Side-chain changes in a nanobody against a BON domain protein

The starting design is a 124-residue nanobody modelled against a BON domain-containing protein from an Armatimonadota bacterium. It sits across an acidic helix of the target and reaches toward a neighbouring strand. All structures and binding effects described here come from calculation, not experiment.

Target: MISDTTIARSAKSALANDPRVGAMDITVHSYRGRVQLVGEVTSLEQMEAAEEVARSVPGVVEVINNLRLVRLTSRHEVMEES

Starting nanobody: QVQLQESGGGLVQAGGSLRLSCAASGRTDGIFSMGWFRQAPGKEREFVAAVSWSGRITYYADSVKGRFTISRDNAKNTVFLQMNSLKPEDTAVYYCAGAFGSLSGGLESAVDYWGKGTQVTVSS

Computed backbone of the complex, before any changes:
């Protein structure tokens, strides 16, 4: 049985090691294999790669992608939310 | 703003095929997901299919898996739904959906923009 703690740790590690995602500060929560990704990314490519990577982690049954795209020009701008 | 315009709906015999298109216009650069929901008379709107930004991740409702194929052409800001082996229960208004985030959960609340809908009628 793969615990939620192990799933979250594995997902965090996998995200950190994927060159498309890079060193983005993405928070990973897991509840019964349902993984939620929270944080900010700087491109839609990063957003897609993060979901793709998380879906490949052992024990993950569903990914809820709550990442937001932000521009690096200002902390006040969030393209998806503004 | 983003506007979504569906096309390709119509009347078709059971077992037939239709291809729906949805063209997005306006400020589309932040749209991560595009997809389709449908609403039959007297029923709640339900998820049909969605596709991610590059087209690499697709999602389907169980009821359409194997019969419908979603694809996306970002050069044209257009999403397509190829509907094969159509059944009378596929009869509904089909709505194009666009979202800043993922539609992986199939939730209406995740949708940021809706099209006006196109009618698909499948006769037996």
């Amino acid at each position: 049985m793969i615990s939620d703690t192990t799933i979250a740790r594995s997902a965090k590690s996998a995200l950190a090691n994927d060159p498309r995602v890079g060193a983005m500060d993405i928070t990973v929560h897991s509840y019964r294999g349902r993984v939620q990704l929270v944080g900010e990314v700087t491109s839609l490519e990063q957003m897609e790669a993060a979901e793709e990577v998380a879906r490949s982690v052992p024990g993950v049954v569903e990914v809820i992608n709550n990442l937001r795209l932000v521009r690096l020009t200002s902390r006040h701008e969030v393209m998806e939310e503004s | 703003q983003v506007q979504l315009q569906e096309s390709g709906g119509g009347l078709v015999q059971a077992g037939g095929s239709l291809r729906l298109s949805c063209a997005a216009s306006g400020r589309t650069d932040g749209i991560f997901s595009m997809g389709w929901f449908r609403q039959a008379p007297g029923k709640e709107r339900e998820f049909v299919a969605a596709v991610s930004w590059s087209g690499r991740i697709t999602y389907y409702a169980d009821s359409v898996k194997g019969r419908f194929t979603i694809s996306r052409d970002n050069a044209k800001n257009t999403v397509f739904l190829q509907m094969n082996s159509l059944k009378p229960e596929d009869t509904a208004v089909y709505y194009c959906a666009g979202a800043f985030g993922s539609l992986s959960g199939g939730l209406e609340s995740a949708v940021d923009y809706w099209g006006k809908g196109t009618q698909v009628t499948v006769s037996s």

Numbering runs sequentially along each chain, not by an antibody scheme. Of the nanobody's binding loops, CDR1 lays Phe32 against target Leu44, Met47 and Glu48. In CDR2, Trp53 and Ile57 rest on the same helix, Ser52 and Ser54 hydrogen-bond to target Glu48, Arg56 forms salt bridges with target Glu48 and Glu52, and Tyr59 hydrogen-bonds to target Glu51. In CDR3, Ser102 touches Asn65 on the target strand.

1. Tyrosine in place of Trp53 in CDR2, with asparagine in place of Ser102 in CDR3, gives a large predicted gain over the starting design. Tyr53 still covers target Leu44, though here it misses Glu45. Where serine only rested against target Asn65, Asn102 lies against target Glu51, Ile64 and Asn65, and hydrogen-bonds to Glu51 and the backbone of Val63 and Asn65. Its amide, both donor and acceptor, plausibly links helix and strand, but this candidate cannot separate the changes. Both are carried forward in the current lead.

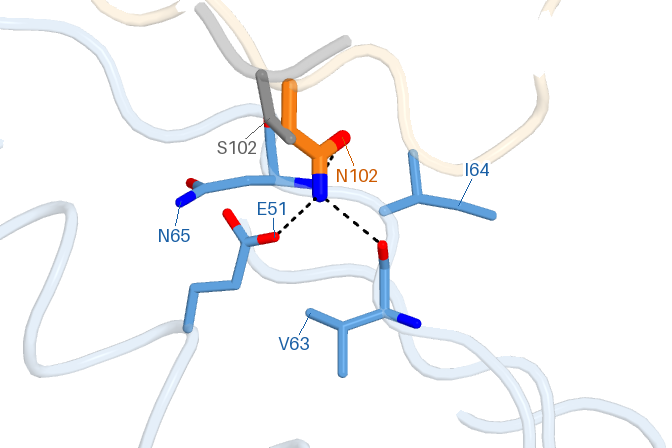
Asparagine (orange, new) in place of Ser102 (gray, old), with target Glu51, Val63, Ile64 and Asn65 in blue. Each close-up shows one of several predicted models, with close polar atoms joined by dashes; the text goes by what most predictions agree on, which may be fewer bonds.

2. Histidines in place of Arg56 and Ile57 in CDR2 are strongly disfavored by the calculation. The nanobody can no longer be placed reliably, so its new contacts are unknown. In the current lead, Arg56 pairs with target Glu48 and Glu52 while Ile57 lies along the helix. Histidine, shorter than arginine and mostly uncharged, probably cannot sustain those salt bridges, although either change could be responsible.

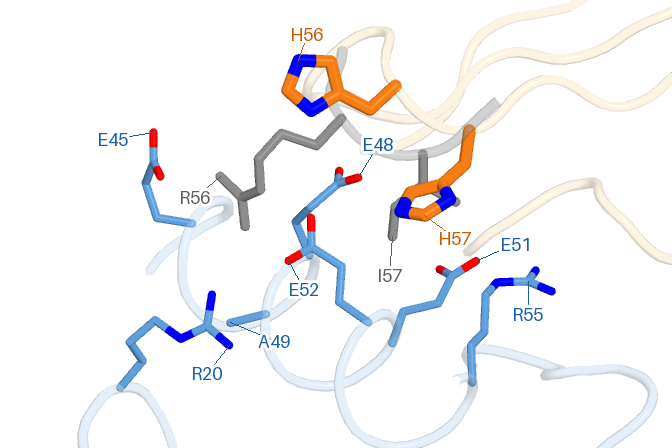
Histidines in place of Arg56 and Ile57, near target Glu48, Glu51, Glu52 and Arg55.

3. Serine in place of Phe32 in CDR1, with phenylalanine in place of Tyr53 in CDR2, brings a large predicted loss. No dependable binding arrangement emerges. Serine removes the ring that covers target Leu44, Met47 and Glu48, whereas phenylalanine removes only a hydroxyl from the ring beside Leu44. The lost hydrophobic cover seems the likelier cause, but neither change is tested alone.

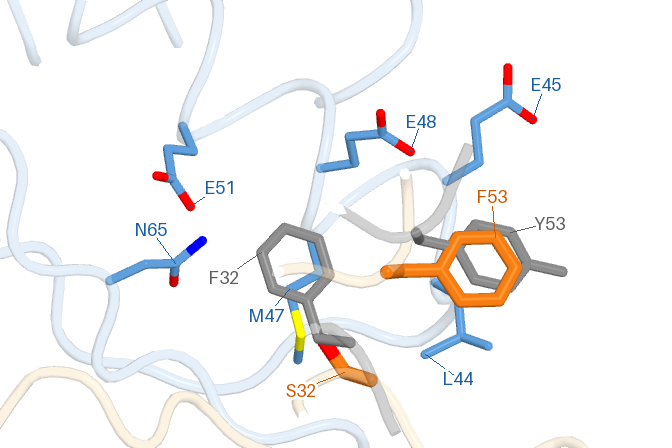
Serine in place of Phe32 and phenylalanine in place of Tyr53, near target Leu44, Glu45, Met47 and Glu48.

4. Proline in place of Gly105 in CDR3 leaves the prediction essentially unchanged. Both residues only graze target Glu62, and nanobody Ser104 loses its hydrogen bond to the backbone of target Val63. The loop appears to tolerate a stiffer residue without profiting from it, and glycine stays.

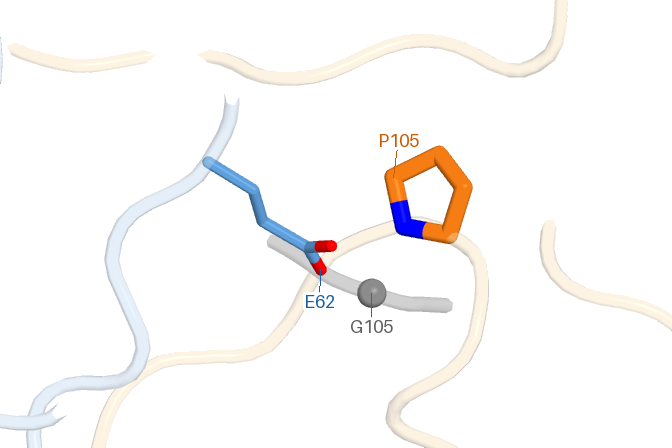
Proline in place of Gly105, beside target Glu62.

5. With isoleucine in place of Asn102 in CDR3, the predicted loss is large. Asparagine hydrogen-bonds to target Glu51 and the strand backbone, while the isoleucine variant has no trustworthy placement. A branched hydrocarbon side chain cannot form hydrogen bonds, which suggests that similar bulk is not enough at this polar site.

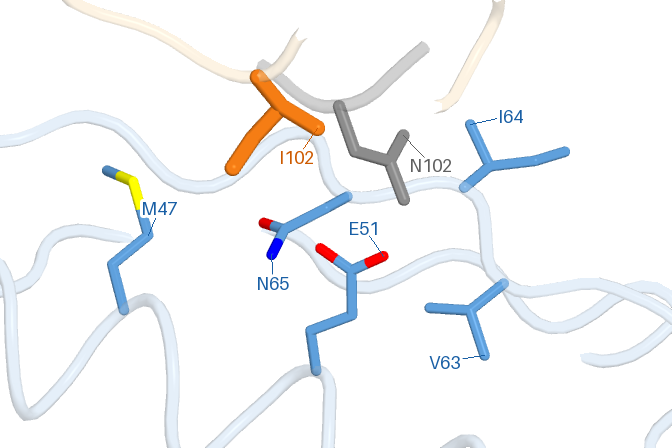
Isoleucine in place of Asn102, near target Glu51, Val63, Ile64 and Asn65.

6. Serine in place of Gly101 in CDR3 is neither favored nor disfavored by the calculation. Glycine brushes target Met47 and Asn65, and serine adds only a faint contact with Asn66. Elsewhere, nanobody Ile57 loses contact with target Glu48. The new hydroxyl finds no firm partner on the target, and the current lead stands.

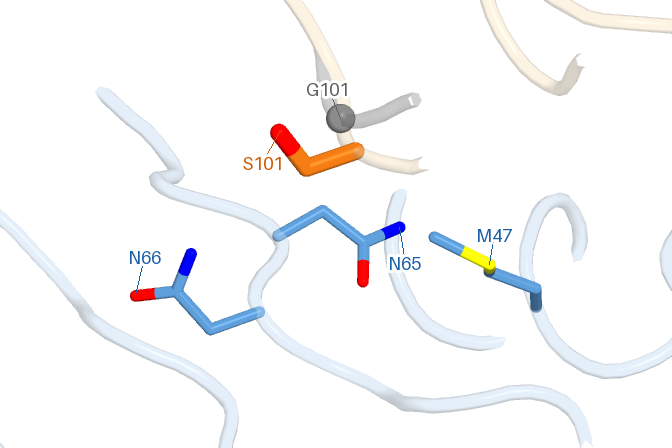
Serine in place of Gly101, near target Met47, Asn65 and Asn66.

7. Aspartate in place of Gly30 in CDR1 makes no appreciable predicted difference. Glancing contacts with target Leu44 and Leu69 give way to a salt bridge with target Arg71. An ion pair at the rim of an interface may only just repay the cost of displacing water from its charges. The change is not kept.

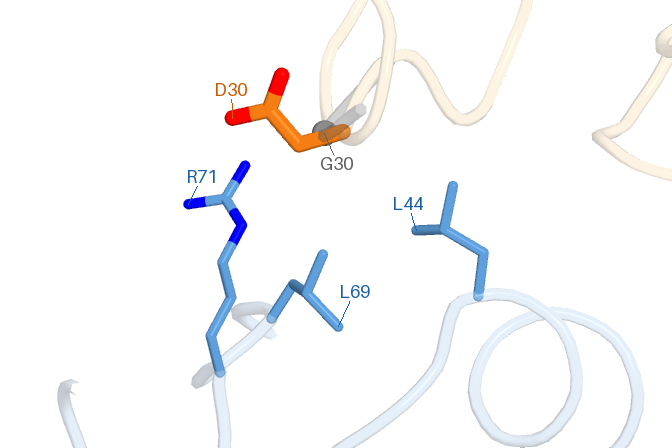
Aspartate in place of Gly30, near target Leu44, Leu69 and Arg71.

8. Arginine in place of Leu107 in CDR3 is favored by the calculation. Leucine has no lasting contact with the target, but the long, positive arginine forms a salt bridge with Glu62 on the target strand. It also approaches target Arg34, and the attraction apparently outweighs that repulsion. This candidate becomes the current lead.

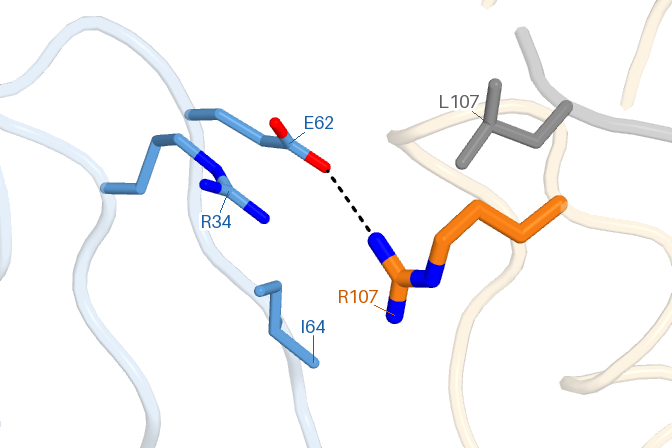
Arginine in place of Leu107, near target Arg34, Glu62 and Ile64.

9. Serine in place of Asn102, a return to the starting residue, produces a large predicted loss. Serine still hydrogen-bonds to target Glu51 and touches Asn65, but gives up the contact with Ile64 and the bonds to the backbone of Val63 and Asn65. Nanobody Gly105 also loses its backbone hydrogen bond to target Glu62. This reversal isolates the value of Asn102 and suggests that serine is too short to engage helix and strand together.

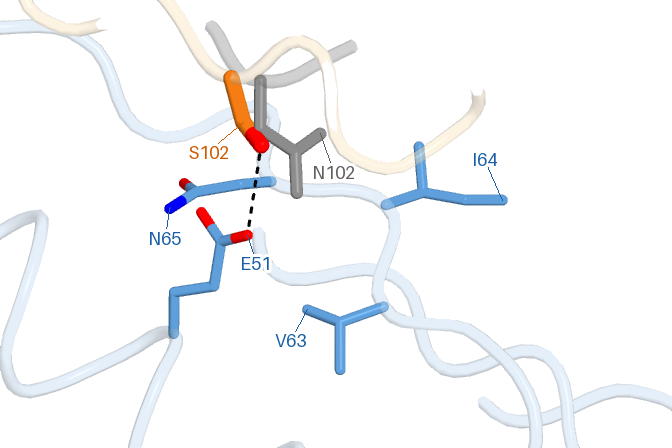
Serine in place of Asn102, near target Glu51, Val63, Ile64 and Asn65.

10. Alanine in place of Asn102 is heavily disfavored by the calculation. Its methyl group merely rests against target Asn65. Nanobody Ser104 shifts its hydrogen bond from the backbone of target Val63 to that of Asn65, and nanobody Gly105 releases target Glu62. Taken together, isoleucine, serine and alanine imply that this position needs both reach and polarity.

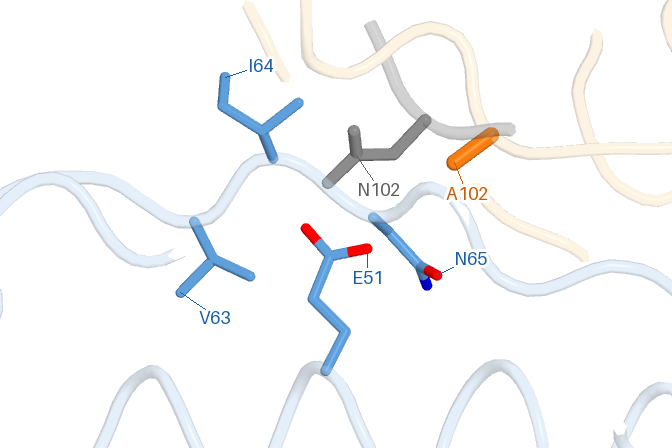
Alanine in place of Asn102, near target Glu51, Val63, Ile64 and Asn65.

11. Tyrosine in place of Ile31 in CDR1, with aspartate in place of Thr58 in CDR2, leads to a large predicted loss. The original residues only skim target Leu44 and Arg55, respectively, yet the variant's position on the target becomes uncertain. These light contacts do not explain the result. The bulky ring or the new charge might disturb the shape of a loop.

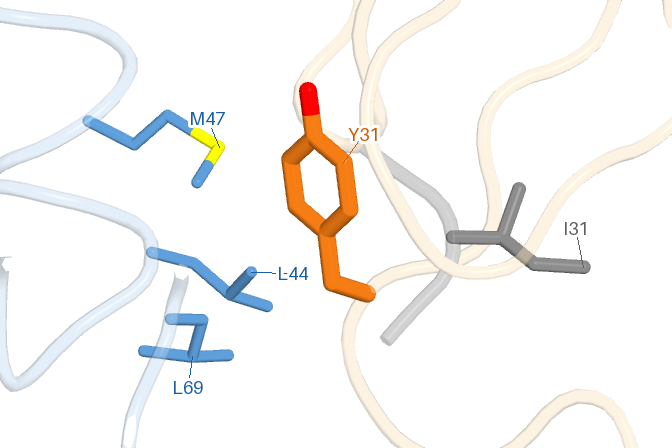
Tyrosine in place of Ile31, near target Leu44, Met47 and Leu69.

12. Serine in place of Ile57 in CDR2 gives a predicted loss. Isoleucine lies against target Glu48, Glu51, Glu52 and Arg55, whereas serine scarcely reaches the helix. Nanobody Ser52 and Arg56 fit less closely against target Glu48, and Arg56 loses that salt bridge, although nanobody Tyr59 gains a hydrogen bond to target Arg55. Charged side chains have hydrocarbon stems, and isoleucine probably covers these while bracing its neighbours.

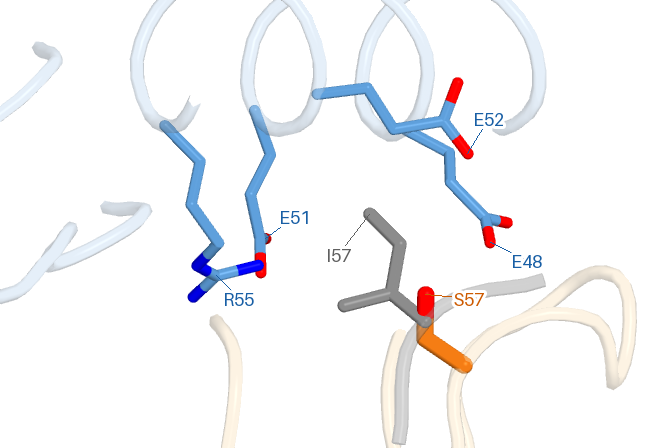
Serine in place of Ile57, near target Glu48, Glu51, Glu52 and Arg55.

13. Serine in place of Gly101 and aspartate in place of Ala110, both in CDR3, together yield a predicted gain. Ser101 again brushes target Met47, Asn65 and Asn66, and neither residue at position 110 keeps contact with the target. Nanobody Ser104 now settles against target Glu62. Since Ser101 alone is neutral in candidate 6, the benefit may come from Asp110 or from the combination, perhaps through loop shape, as their own contacts do not account for it. Both changes enter the current lead.

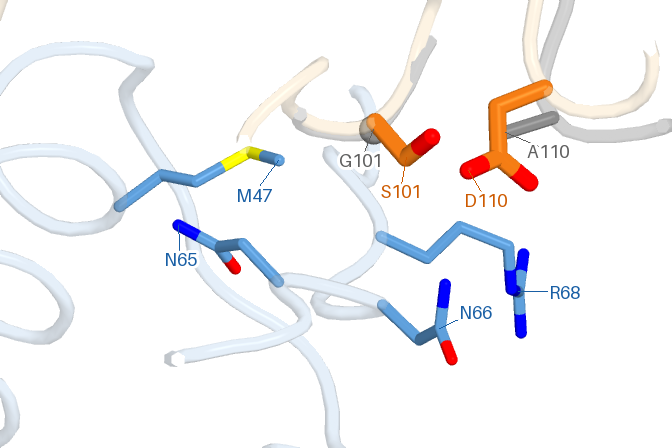
Serine in place of Gly101 and aspartate in place of Ala110, with target Met47, Asn65, Asn66 and Arg68.

14. Arginine in place of Tyr59 in CDR2 is disfavored by the calculation. Tyrosine hydrogen-bonds to target Glu51, but arginine finds no stable partner. Nanobody Asn102 loses contact with target Ile64, and nanobody Ser104 trades target Glu62 for Arg55. A new backbone hydrogen bond from nanobody Arg56 to target Glu48 evidently does not compensate. Even beside an acidic helix, positive charge seems to help only where geometry lets it pair.

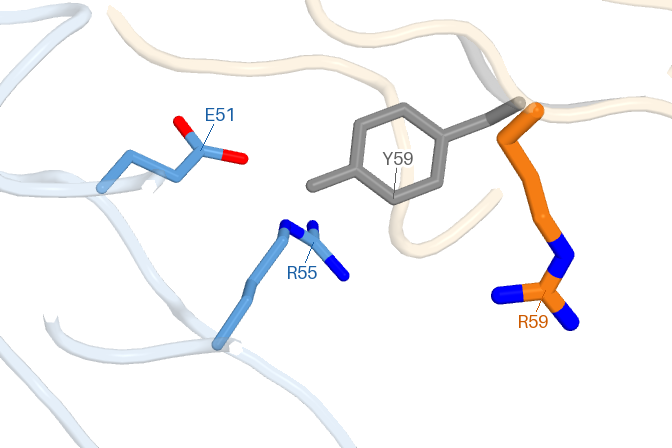
Arginine in place of Tyr59, near target Glu51 and Arg55.

15. With glutamine in place of Asp29 in CDR1 and threonine in place of Ser104 in CDR3, there is a large predicted loss. Position 29 exchanges faint contacts with target Leu44 and Leu69 for contact with Met79. Thr104 hydrogen-bonds to target Glu51, abandoning serine's bonds to Glu62 and the Val63 backbone, and nanobody Gly105 also lets go of target Glu62. Threonine's extra methyl may unseat the loop from the strand, though Gln29 could contribute.

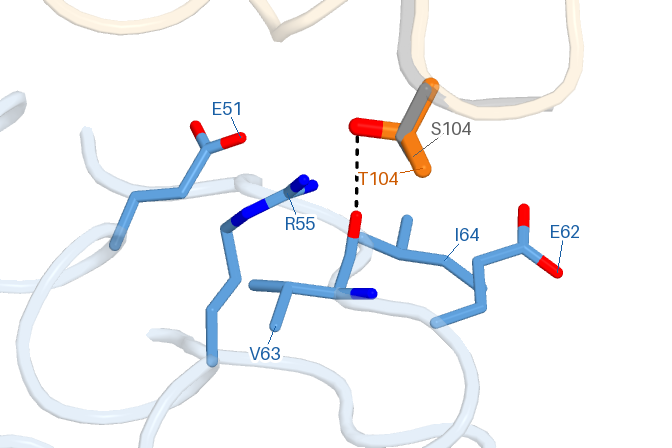
Threonine in place of Ser104, near target Glu51, Arg55, Glu62 and Val63.

16. Methionine in place of Tyr53 in CDR2, with tyrosine in place of Ser104 in CDR3, is strongly disfavored by the calculation. The resulting complex is too uncertain to interpret. Methionine removes a flat ring from target Leu44 and Glu45, while tyrosine puts a large one where serine fits against target Glu62 and Val63. Crowding at the strand would agree with the threonine candidate, but the effects cannot be separated.

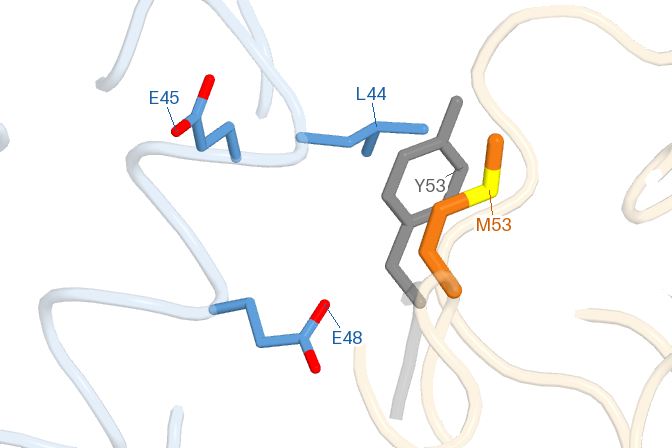
Methionine in place of Tyr53, near target Leu44, Glu45 and Glu48.

The best design overall is candidate 13, which carries Tyr53, Ser101, Asn102, Arg107 and Asp110. It shows a large predicted gain over the start, and its interface is modelled with confidence.

Final nanobody: QVQLQESGGGLVQAGGSLRLSCAASGRTDGIFSMGWFRQAPGKEREFVAAVSYSGRITYYADSVKGRFTISRDNAKNTVFLQMNSLKPEDTAVYYCAGAFSNLSGGRESDVDYWGKGTQVTVSS

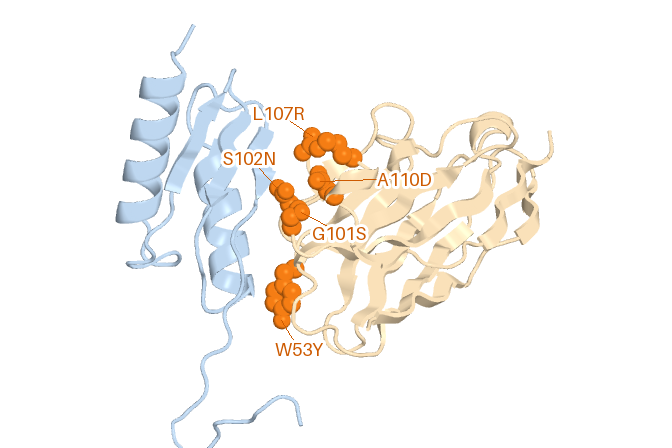
The final complex, with the target pale blue, the nanobody pale orange and side chains that differ from the start as orange spheres.

The predictions favor a binder that holds the target's helix and strand together. The clearest requirement is asparagine at nanobody position 102, whose amide suits the gap between target Glu51 and the strand backbone. Along that strand, the favored design meets target Glu62 with a small hydroxyl side chain at 104, the backbone of Gly105 and a long positive side chain at 107. Ser101 and Asp110 help as a pair, possibly indirectly.

On the helix, the predictions favor hydrophobic bulk at nanobody position 57 and tyrosine at 59 to bond with target Glu51. The best design also keeps aromatic rings at 32 and 53 over target Leu44, serines at 52 and 54 for target Glu48, and arginine at 56 for target Glu48 and Glu52, although none of these is tested alone. The changes to avoid are shortening the side chain at 102 or making it nonpolar, putting a small polar residue at 57, and putting arginine at 59. Paired changes also caution against enlarging 104 or removing the ring at 32. A new salt bridge is no guarantee of a predicted gain: pairing with target Glu62 is favored, while pairing with target Arg71 makes no appreciable difference.